Side-chain choices in a nanobody against an Alistipes thioesterase

The target was a thioesterase from Alistipes, possibly one domain of it: MARTLTTSIQKRFSDIDPFQHVNNVSQQMYFDVGKMEYYEKILGADALLGDLRIVTVSTSTSYLGQVRMTDPVRITTTCERIGTKSLTLFQQMLVGEEVRSESRSVMVVFDFPNQCSRPVPDEWRRRLLAE

The starting binder was a nanobody of 119 residues: QVQLVESGGGLVQAGGSLRLSCGASGTTFVIFAMGWYRQASGKQRELVASILRFGTIKYADSVKGRFTISRDNAKNTVYLQMNSLKPEDTAVYYCKAEVSTGRGTLAYWGQGTQVTVSS

This is the structural model for those sequences.
């Protein structure tokens, strides 16, 4: 069973469209904040600052309801699938108990010095799958 | 660009305390992993403590229990509280800011502040 992490979001004024809703670009940035905290808390500094990085291959997002400036936003992140060199992160944007957006991202483990994909390290796999 | 300025170094007796501060200027302090490194004369620069964007902390074994790193994102400042100082802690202490980008890791260093611990 994959671990789920909840990330609280601090909004900026520039995130808001003229009708005081959080625009789609800012919502993608919030999902990215959730991914970054997930990597830091679940995988540690190596995933953020080391030679192997987790990079996005594709993202699919459904915008299910509006998010307003005054809404306290939380992002949930979980690893719903893990392959040899890839993983799929599932994320939800919550206001209270209501899902306002959700997103699936296919990520690959990338070796920056060598510019190629690599298998998910065994240690990362263990941490991603731990309860 | 990010500029880092350390302060709080000085001369202190063994067993004493110092608090280092590192002020950051420029944009986006909140996204950086922050760290303190030190370099004693004739030695390699070594990690002392780090605090990541979301608060994950790491200490060198030699300072665990004596040093405390913290960050105040509202003030764009990272601190190192150094207690129970030993002569072996004598070094230039450097602040470092790191962030992962889509093209690699960017790192910025301060100019350093001298800490000298006398017997």
């Amino acid at each position: 069973m994959a671990r789920t992490l909840t990330t609280s979001i601090q909004k900026r004024f520039s995130d808001i469209d003229p009708f005081q809703h959080v625009n789609n670009v800012s919502q993608q940035m919030y999902f990215d904040v959730g991914k970054m905290e997930y990597y830091e808390k679940i995988l540690g500094a190596d995933a953020l600052l080391g030679d192997l990085r987790i990079v996005t291959v594709s993202t699919s997002t459904s915008y299910l309801g509006q998010v307003r400036m005054t809404d306290p936003v939380r992002i949930t992140t979980t690893c719903e699938r893990i392959g040899t060199k890839s993983l799929t992160l599932f994320q939800q944007m919550l206001v209270g108990e209501e899902v306002r957006s959700e997103s699936r991202s296919v990520m690959v483990v990338f070796d920056f010095p060598n510019q190629c994909s690599r298998p998910v390290p065994d240690e990362w796999r263990r941490r991603l799958l731990a309860e | 660009q990010v500029q880092l300025v350390e302060s709080g170094g000085g001369l202190v007796q063994a067993g004493g305390s110092l608090r280092l501060s590192c002020g950051a200027s420029g944009t986006t302090f909140v996204i950086f992993a922050m760290g303190w490194y030190r370099q004693a004369s004739g030695k390699q620069r070594e990690l002392v403590a780090s605090i990541l964007r979301f608060g994950t902390i790491k200490y060198a074994d030699s300072v665990k229990g004596r040093f405390t790193i913290s960050r105040d994102n509202a003030k764009n400042t990272v601190y190192l509280q150094m207690n129970s100082l030993k002569p072996e802690d004598t070094a230039v202490y450097y602040c470092k800011a790191e962030v992962s980008t889509g093209r690699g890791t960017l790192a910025y260093w301060g100019q350093g502040t001298q800490v000298t611990v006398s017997s």

The site on the target was mostly helical. It mixed nonpolar side chains (Met29, Val33, Met36, Ala45, Leu48, Leu49) with charged ones (Asp32, Glu37, Glu40, Lys41, Asp46), and also included a strand from Arg53 to Thr56 and the loop residue Arg12.

All structures and binding effects here were computed, and none is an experimental finding. Numbering runs sequentially along each chain rather than by an antibody scheme. Each round made substitutions in the nanobody's best sequence so far, called the parent sequence.

Round 1 changed Leu52 to Asn in CDR2 and Ser100 to Ile in CDR3. The leucine had rested on target Glu40 and Ala45, while the serine hydrogen-bonded to target Arg53 and the backbone of target Leu48. Predicted binding was far weaker, and no reliable pose emerged. A nonpolar contact had become polar and a hydrogen-bonding side chain nonpolar, so either could have been responsible.

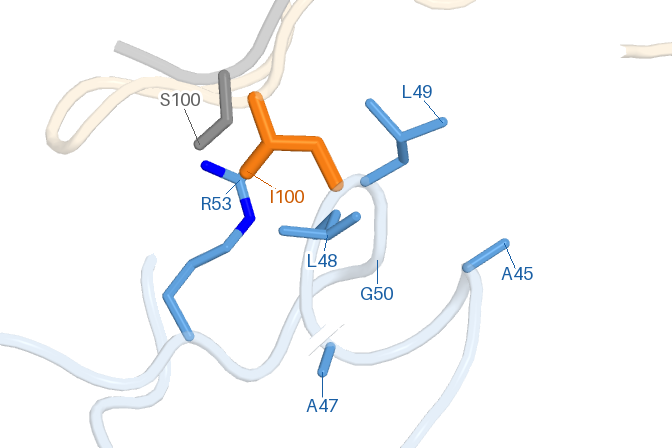
Ser100 to Ile laid onto the parent pose near target Leu48, Leu49 and Arg53, with the old side chain gray, the new one orange and target residues blue. Throughout, dashed lines are the polar contacts of just the one model drawn; some don't hold up in repeat predictions, and the text doesn't count them.

In round 2, Leu52 to Asp was paired with Thr101 to Ile, at a CDR3 position that had only grazed target Arg53 and Phe112. Predicted affinity decreased sharply, again without a dependable pose. Aspartate would have put a negative charge beside target Glu40, a plausible source of repulsion.

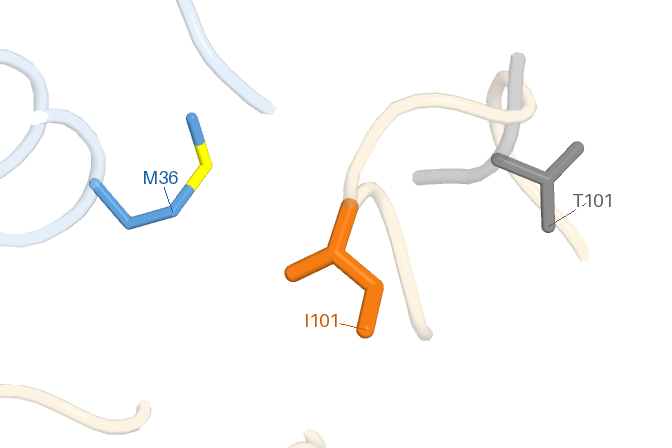
Thr101 to Ile laid onto the parent pose, with target Met36.

Round 3 tried Phe54 to Arg in CDR2 and Glu98 to Asp in CDR3. The phenylalanine had lain across target Val33, Met36, Glu37 and Glu40, and the glutamate against target Leu49. This was a much poorer predicted binder that could not be placed with confidence. Although arginine might seem suited to nearby glutamates, it probably could not replace the ring's broad nonpolar face.

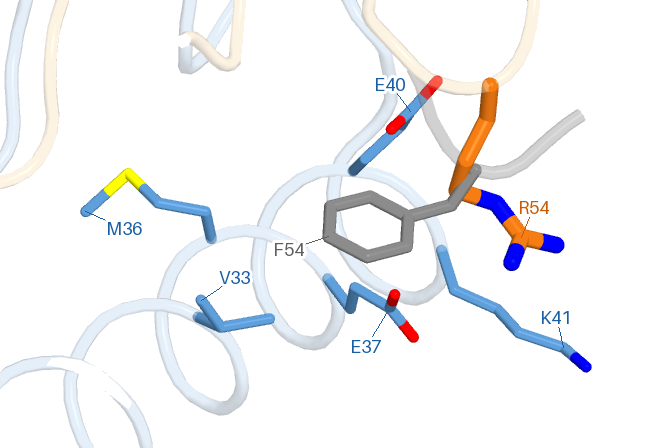
Phe54 to Arg with target Val33, Met36, Glu37, Glu40 and Lys41.

Round 4 combined Leu52 to Phe with Gly55 to Asn. The leucine had touched target Glu40 and Ala45, and the glycine's backbone had bonded to that same glutamate. Predicted affinity increased, and the variant became the parent sequence. Phe52 additionally reached target Leu48 and Leu49, while Asn55 kept the backbone bond. The pose shifted, bringing binder Val30 onto target Val33 and binder Phe32 onto target Met36 and Leu48, as binder Ser100 gave up its earlier hydrogen bonds. Wider nonpolar coverage was the likely benefit, though neither substitution was tested alone.

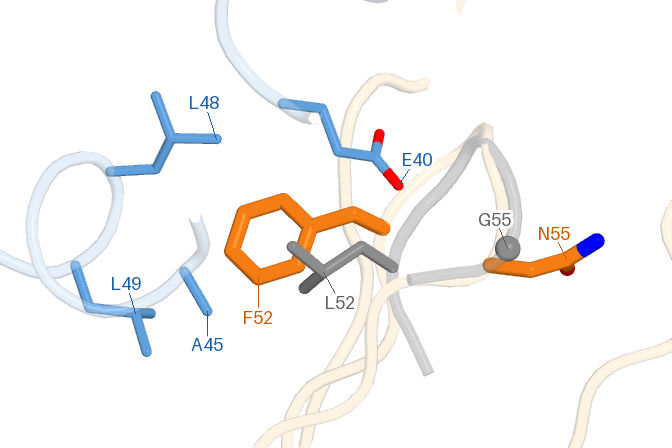
Leu52 to Phe and Gly55 to Asn with target Glu40, Ala45, Leu48 and Leu49.

Round 5 made Phe54 to Ile and, in CDR3, Thr105 to Trp. In the new parent sequence the ring covered target Thr7, Val33, Met36, Glu37 and Glu40, whereas the threonine only brushed target Met36 and Arg53. The variant was predicted to bind far more weakly. Trp105 settled against target Met36, Leu48 and Arg53, but Ile54 touched only target Glu37, Glu40 and Lys41, and binder residues 54 and 55 lost their backbone bonds to the target. Nonpolar character without a ring may have been insufficient at 54.

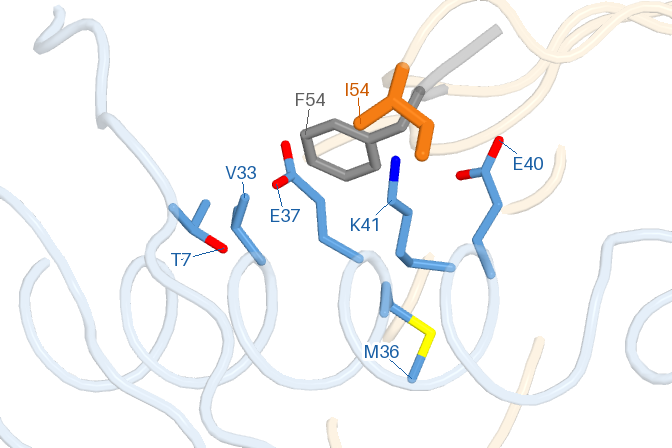
Phe54 to Ile with target Val33, Met36, Glu37, Glu40 and Lys41.

Round 6 introduced Val30 to Thr in CDR1 and Phe54 to Trp. The valine had leaned on target Val33, which also lay beneath the phenylalanine. Predicted binding was stronger, and both substitutions were carried forward. Trp54 spanned target Val33, Met36, Glu37, Glu40 and Lys41 and kept the backbone bond to the glutamate at 40, while Thr30 made only faint contact. Binder Phe29 also met target Met29, and binder Ser50 met target Leu49. The larger ring plausibly covered the helix better, although its effect was not isolated.

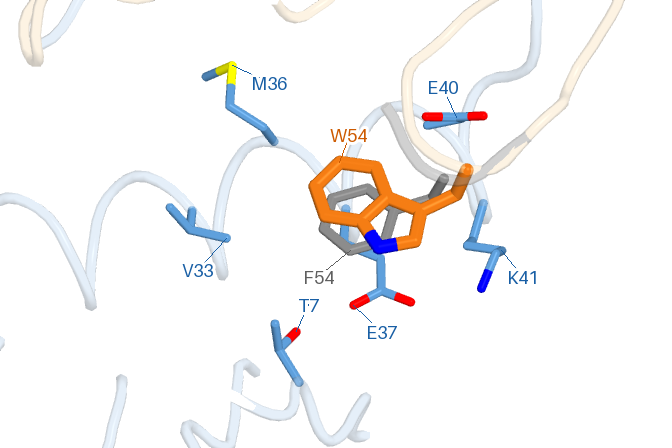
Phe54 to Trp with target Val33, Met36, Glu37, Glu40 and Lys41.

Round 7 tested Phe32 to Val in CDR1 and Gly102 to Ser in CDR3. The ring had contacted target Met36, Glu40 and Leu48, and the glycine had made a backbone hydrogen bond to target Thr56. The pair was expected to reduce affinity. Val32 reached only target Met36, and Ser102 preserved the bond, but backbone bonds from binder Thr28 to target Arg12 and from binder Arg53 to target Glu40 disappeared. The cost could have come from the smaller side chain at 32 or from restricting a flexible glycine.

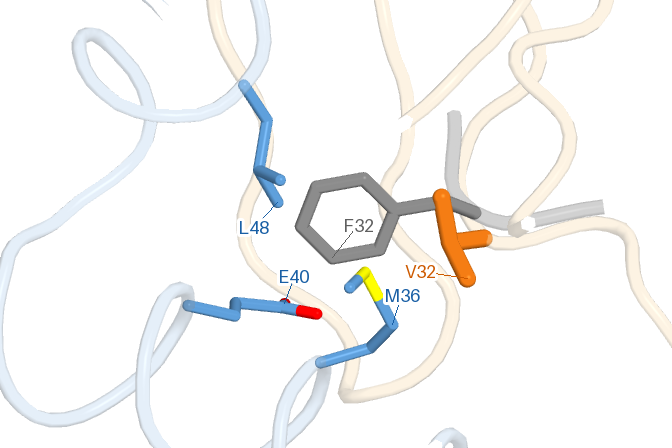
Phe32 to Val with target Met36, Glu40 and Leu48.

In round 8, Phe32 to Asn accompanied Thr56 to Arg in CDR2. Like Phe32, the binder's threonine had touched target Glu40, bonding to it through both backbone and side chain while also resting on target Ala45. Predicted affinity fell steeply, and no credible pose was found. A long arginine was unlikely to reproduce those short-range bonds, and asparagine offered little nonpolar surface.

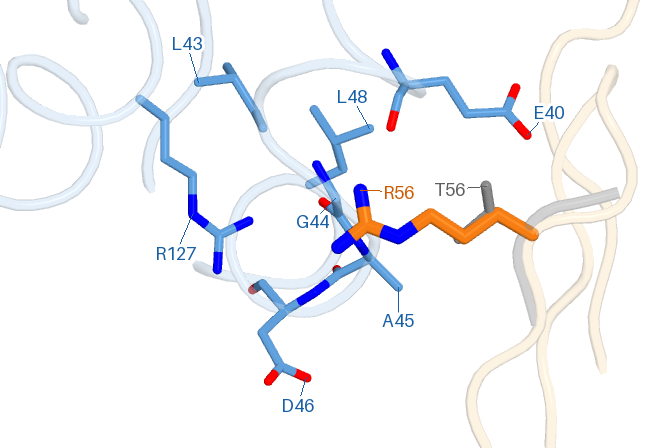
Thr56 to Arg laid onto the parent pose near target Glu40, Gly44, Ala45 and Asp46.

Round 9 repeated Phe32 to Val, now with Arg103 to Tyr in CDR3, where the arginine had bonded backbone to backbone with target Thr56. Predicted binding was essentially unchanged, and the parent sequence stayed. Val32 again touched only target Met36, while Tyr103 retained the bond and added contact with target Val55. Either the tyrosine offset a loss at 32, or that loss was small and the serine had mattered more in round 7.

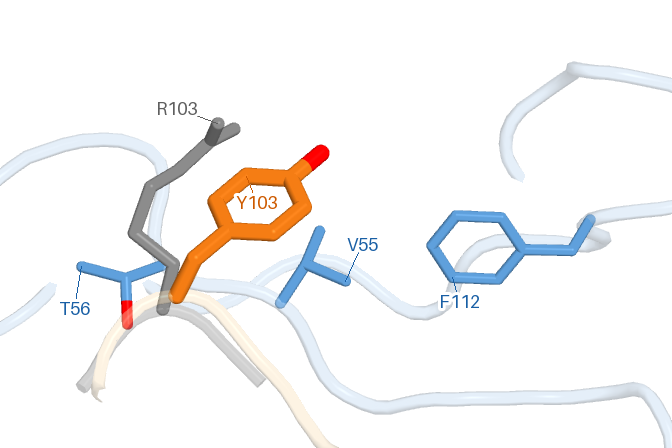
Arg103 to Tyr with target Val55, Thr56 and Phe112.

Round 10 restored two starting residues through Phe52 to Leu and Trp54 to Phe. Between them, the parent's rings had covered the target helix from Val33 to Lys41, along with target Ala45, Leu48 and Leu49. The result was a far poorer predicted binder. Leu52 fell short of both target leucines, the pose moved, and the CDR1 contacts with target Arg12, Met29 and Met36 were lost. Since Thr30 and Asn55 remained, the earlier gains apparently depended on one or both of the larger rings.

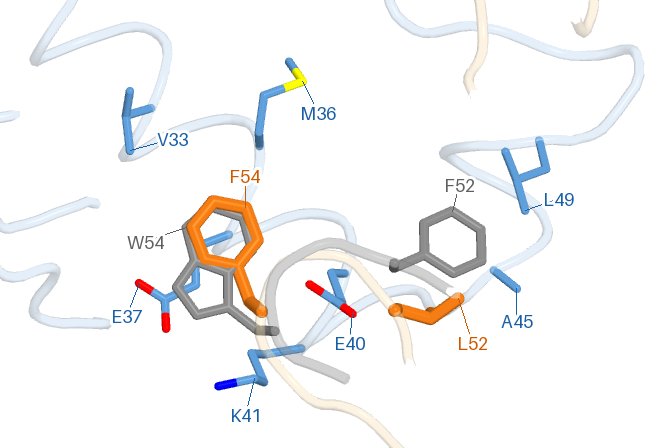
Trp54 to Phe and Phe52 to Leu with target Val33, Met36, Glu40, Ala45 and Leu49.

Round 11 brought Thr28 to Gly in CDR1 and Ser100 to Thr. The threonine's backbone had bonded to target Arg12, and the serine, in the current pose, bonded to target Asp32 and touched target Met36. Predicted affinity decreased. Gly28 made no lasting contact, Thr100 kept only the methionine contact, and binder Gly102 lost its bond to target Thr56. Added flexibility at 28 or branching at 100 may have disturbed the hydrogen-bond geometry.

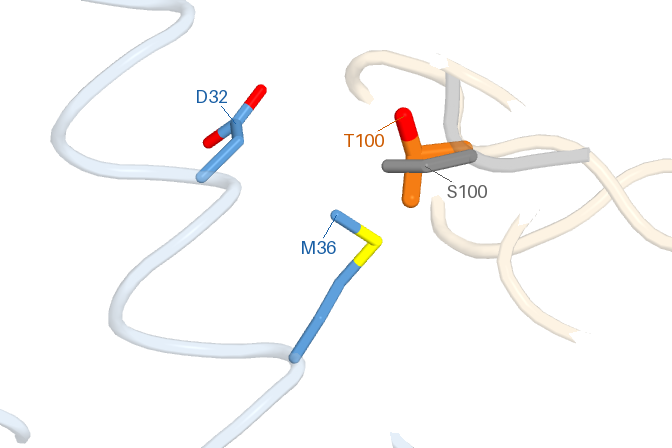
Ser100 to Thr with target Asp32 and Met36.

Round 12 joined Trp54 to Arg with Gly104 to Leu in CDR3. The tryptophan had lain along the target helix, while the glycine was just within reach of target Ile54. This variant was predicted to bind much more weakly. The pose shifted, neither new residue held a steady contact, and binder Phe32 and Phe52 lost some of their packing. As in round 3, removing the ring at 54 was the likelier cause.

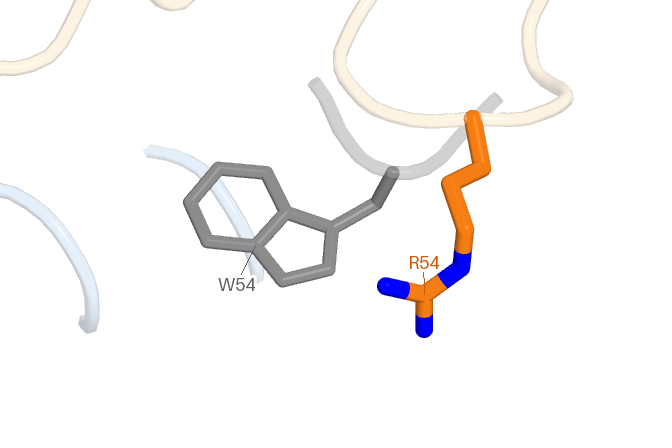
Trp54 to Arg, with the parent binder laid onto the variant's pose.

Round 13 altered CDR2 with Arg53 to Asn and Lys58 to His. The binder's arginine had made a backbone bond to target Glu40, and the lysine had formed a salt bridge with target Asp46 while lying against target Leu49. A large reduction in affinity was expected. In a shifted pose, both new residues merely skimmed the target, and fresh hydrogen bonds elsewhere did not compensate. Histidine, shorter and mostly neutral, was probably unable to sustain the salt bridge.

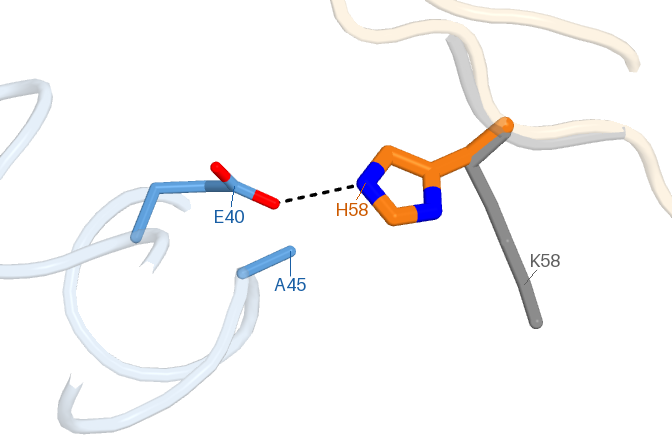
Lys58 to His with target Glu40 and Ala45, with the parent binder laid onto the variant's pose.

Round 14 combined Thr56 to Arg with Arg103 to Tyr. The old residues had bonded to target Glu40 and target Thr56, respectively. Predicted binding was much weaker, with no trustworthy pose. Because Tyr103 had been tolerated in round 9, suspicion fell on the loss of the binder's small, hydrogen-bonding Thr56.

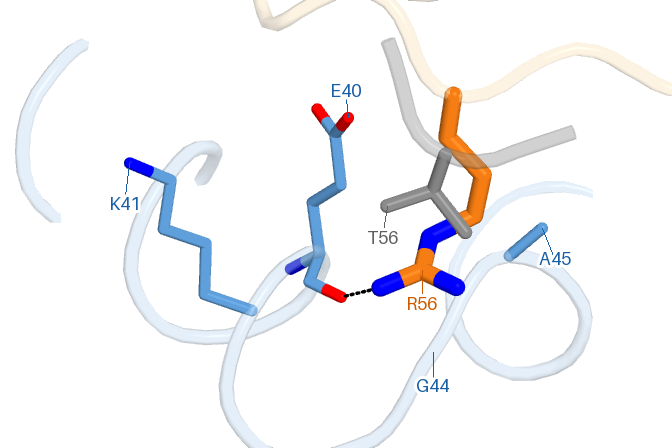
Thr56 to Arg with target Glu40, Lys41, Gly44 and Ala45.

Round 15 paired Ala33 to Tyr in CDR1 with Trp54 to Phe. The alanine had made no persistent contact, whereas the tryptophan spanned the target helix. Predicted affinity dropped greatly. Tyr33 reached target Leu49 and Phe54 kept most of the helix contacts, but binder Thr28 lost target Arg12, binder Phe32 lost target Glu40, and binder Ser50 lost target Leu49. Crowding by the tyrosine may have added to any cost of the smaller ring, though the contacts did not explain so large a decline.

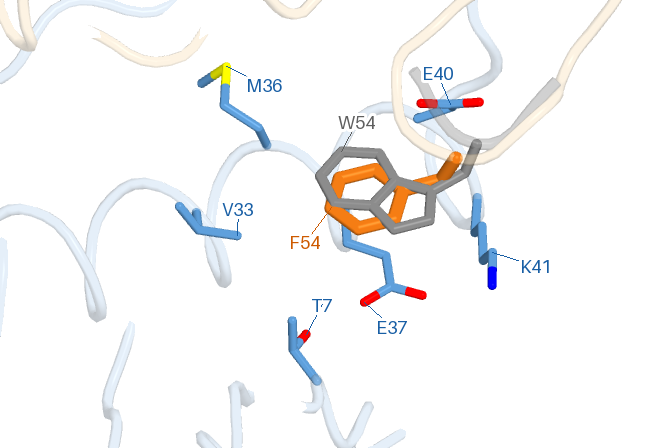
Trp54 to Phe with target Thr7, Val33, Met36, Glu37 and Glu40.

Round 16 made Phe29 to Tyr in CDR1 and Gly102 to Phe. The phenylalanine had rested on target Met29, and the glycine's backbone had bonded to target Thr56. The variant was a poorer predicted binder. Phe102 kept that bond and packed against target Gln28 and Met29, while Tyr29 had no stable contact and binder Lys58 lost its salt bridge. The new ring may have displaced residue 29 and nudged the wider interface.

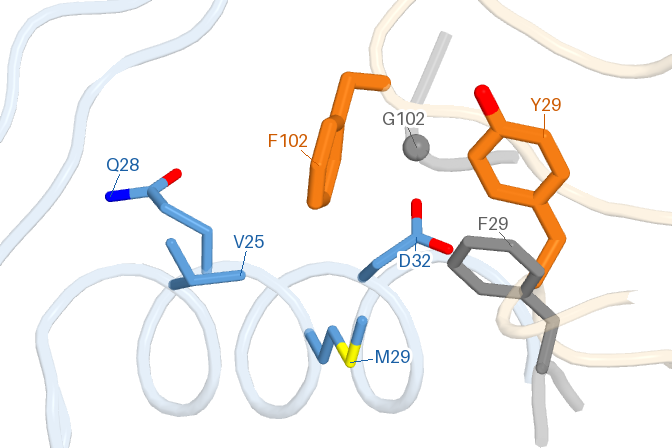
Gly102 to Phe and Phe29 to Tyr with target Val25, Gln28, Met29 and Asp32.

Round 17 tried Phe52 to Lys and Glu98 to Asp. The ring had covered target Glu40, Ala45, Leu48 and Leu49, and the glutamate in this parent formed a salt bridge with target Arg53. Predicted binding was far weaker, and the pose was unresolved. Lysine, like asparagine and aspartate before it, presumably suited this largely nonpolar patch badly, and the shorter acid at 98 may have strained the salt bridge.

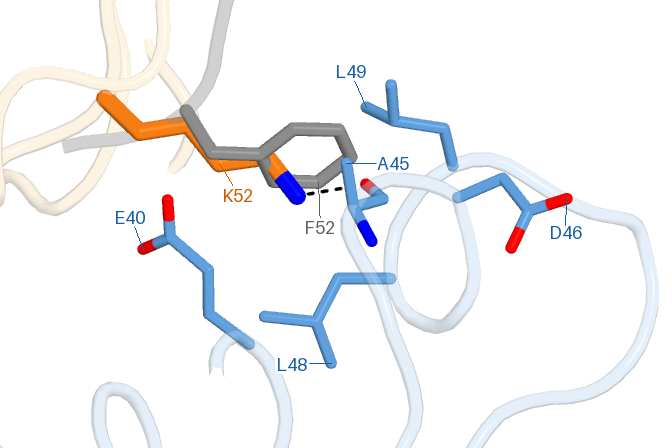
Phe52 to Lys with target Glu40, Ala45, Asp46, Leu48 and Leu49.

The best design overall came from round 6 and carried Val30 to Thr, Leu52 to Phe, Phe54 to Trp and Gly55 to Asn. Its interface was modelled with confidence, and its predicted binding was far stronger than that of the start: QVQLVESGGGLVQAGGSLRLSCGASGTTFTIFAMGWYRQASGKQRELVASIFRWNTIKYADSVKGRFTISRDNAKNTVYLQMNSLKPEDTAVYYCKAEVSTGRGTLAYWGQGTQVTVSS

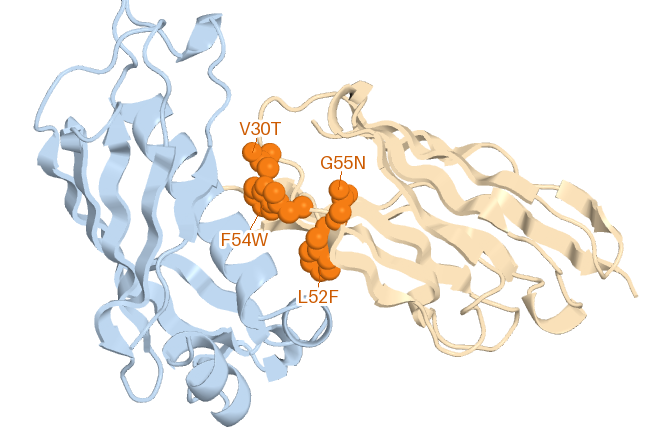
The final complex, with the target pale blue, the binder pale orange and the side chains that differ from the start as orange spheres.

The predictions favored an interface centered on CDR2, with large aromatic side chains at binder positions 52 and 54: phenylalanine over target Ala45, Leu48 and Leu49, and tryptophan along the target helix from Val33 to Lys41. Between those patches, target Glu40 took hydrogen bonds from the binder backbone at 53 to 56 and from the side chain of binder Thr56. The preferred design also kept binder Lys58 opposite target Asp46, binder Glu98 opposite target Arg53, and binder Ser100 bonded to target Asp32. Binder Phe29 and Phe32 added nonpolar packing, though valine could be tolerated at 32, and the binder backbone at 102 and 103 held target Thr56.

The predictions disfavored polar or charged residues at 52, smaller or nonaromatic ones at 54, and arginine at 54 or 56 despite the acidic target residues nearby. Variants replacing Gly102 also fared worse. Since every round changed two residues, these preferences remain inferences, best supported at 52 and 54.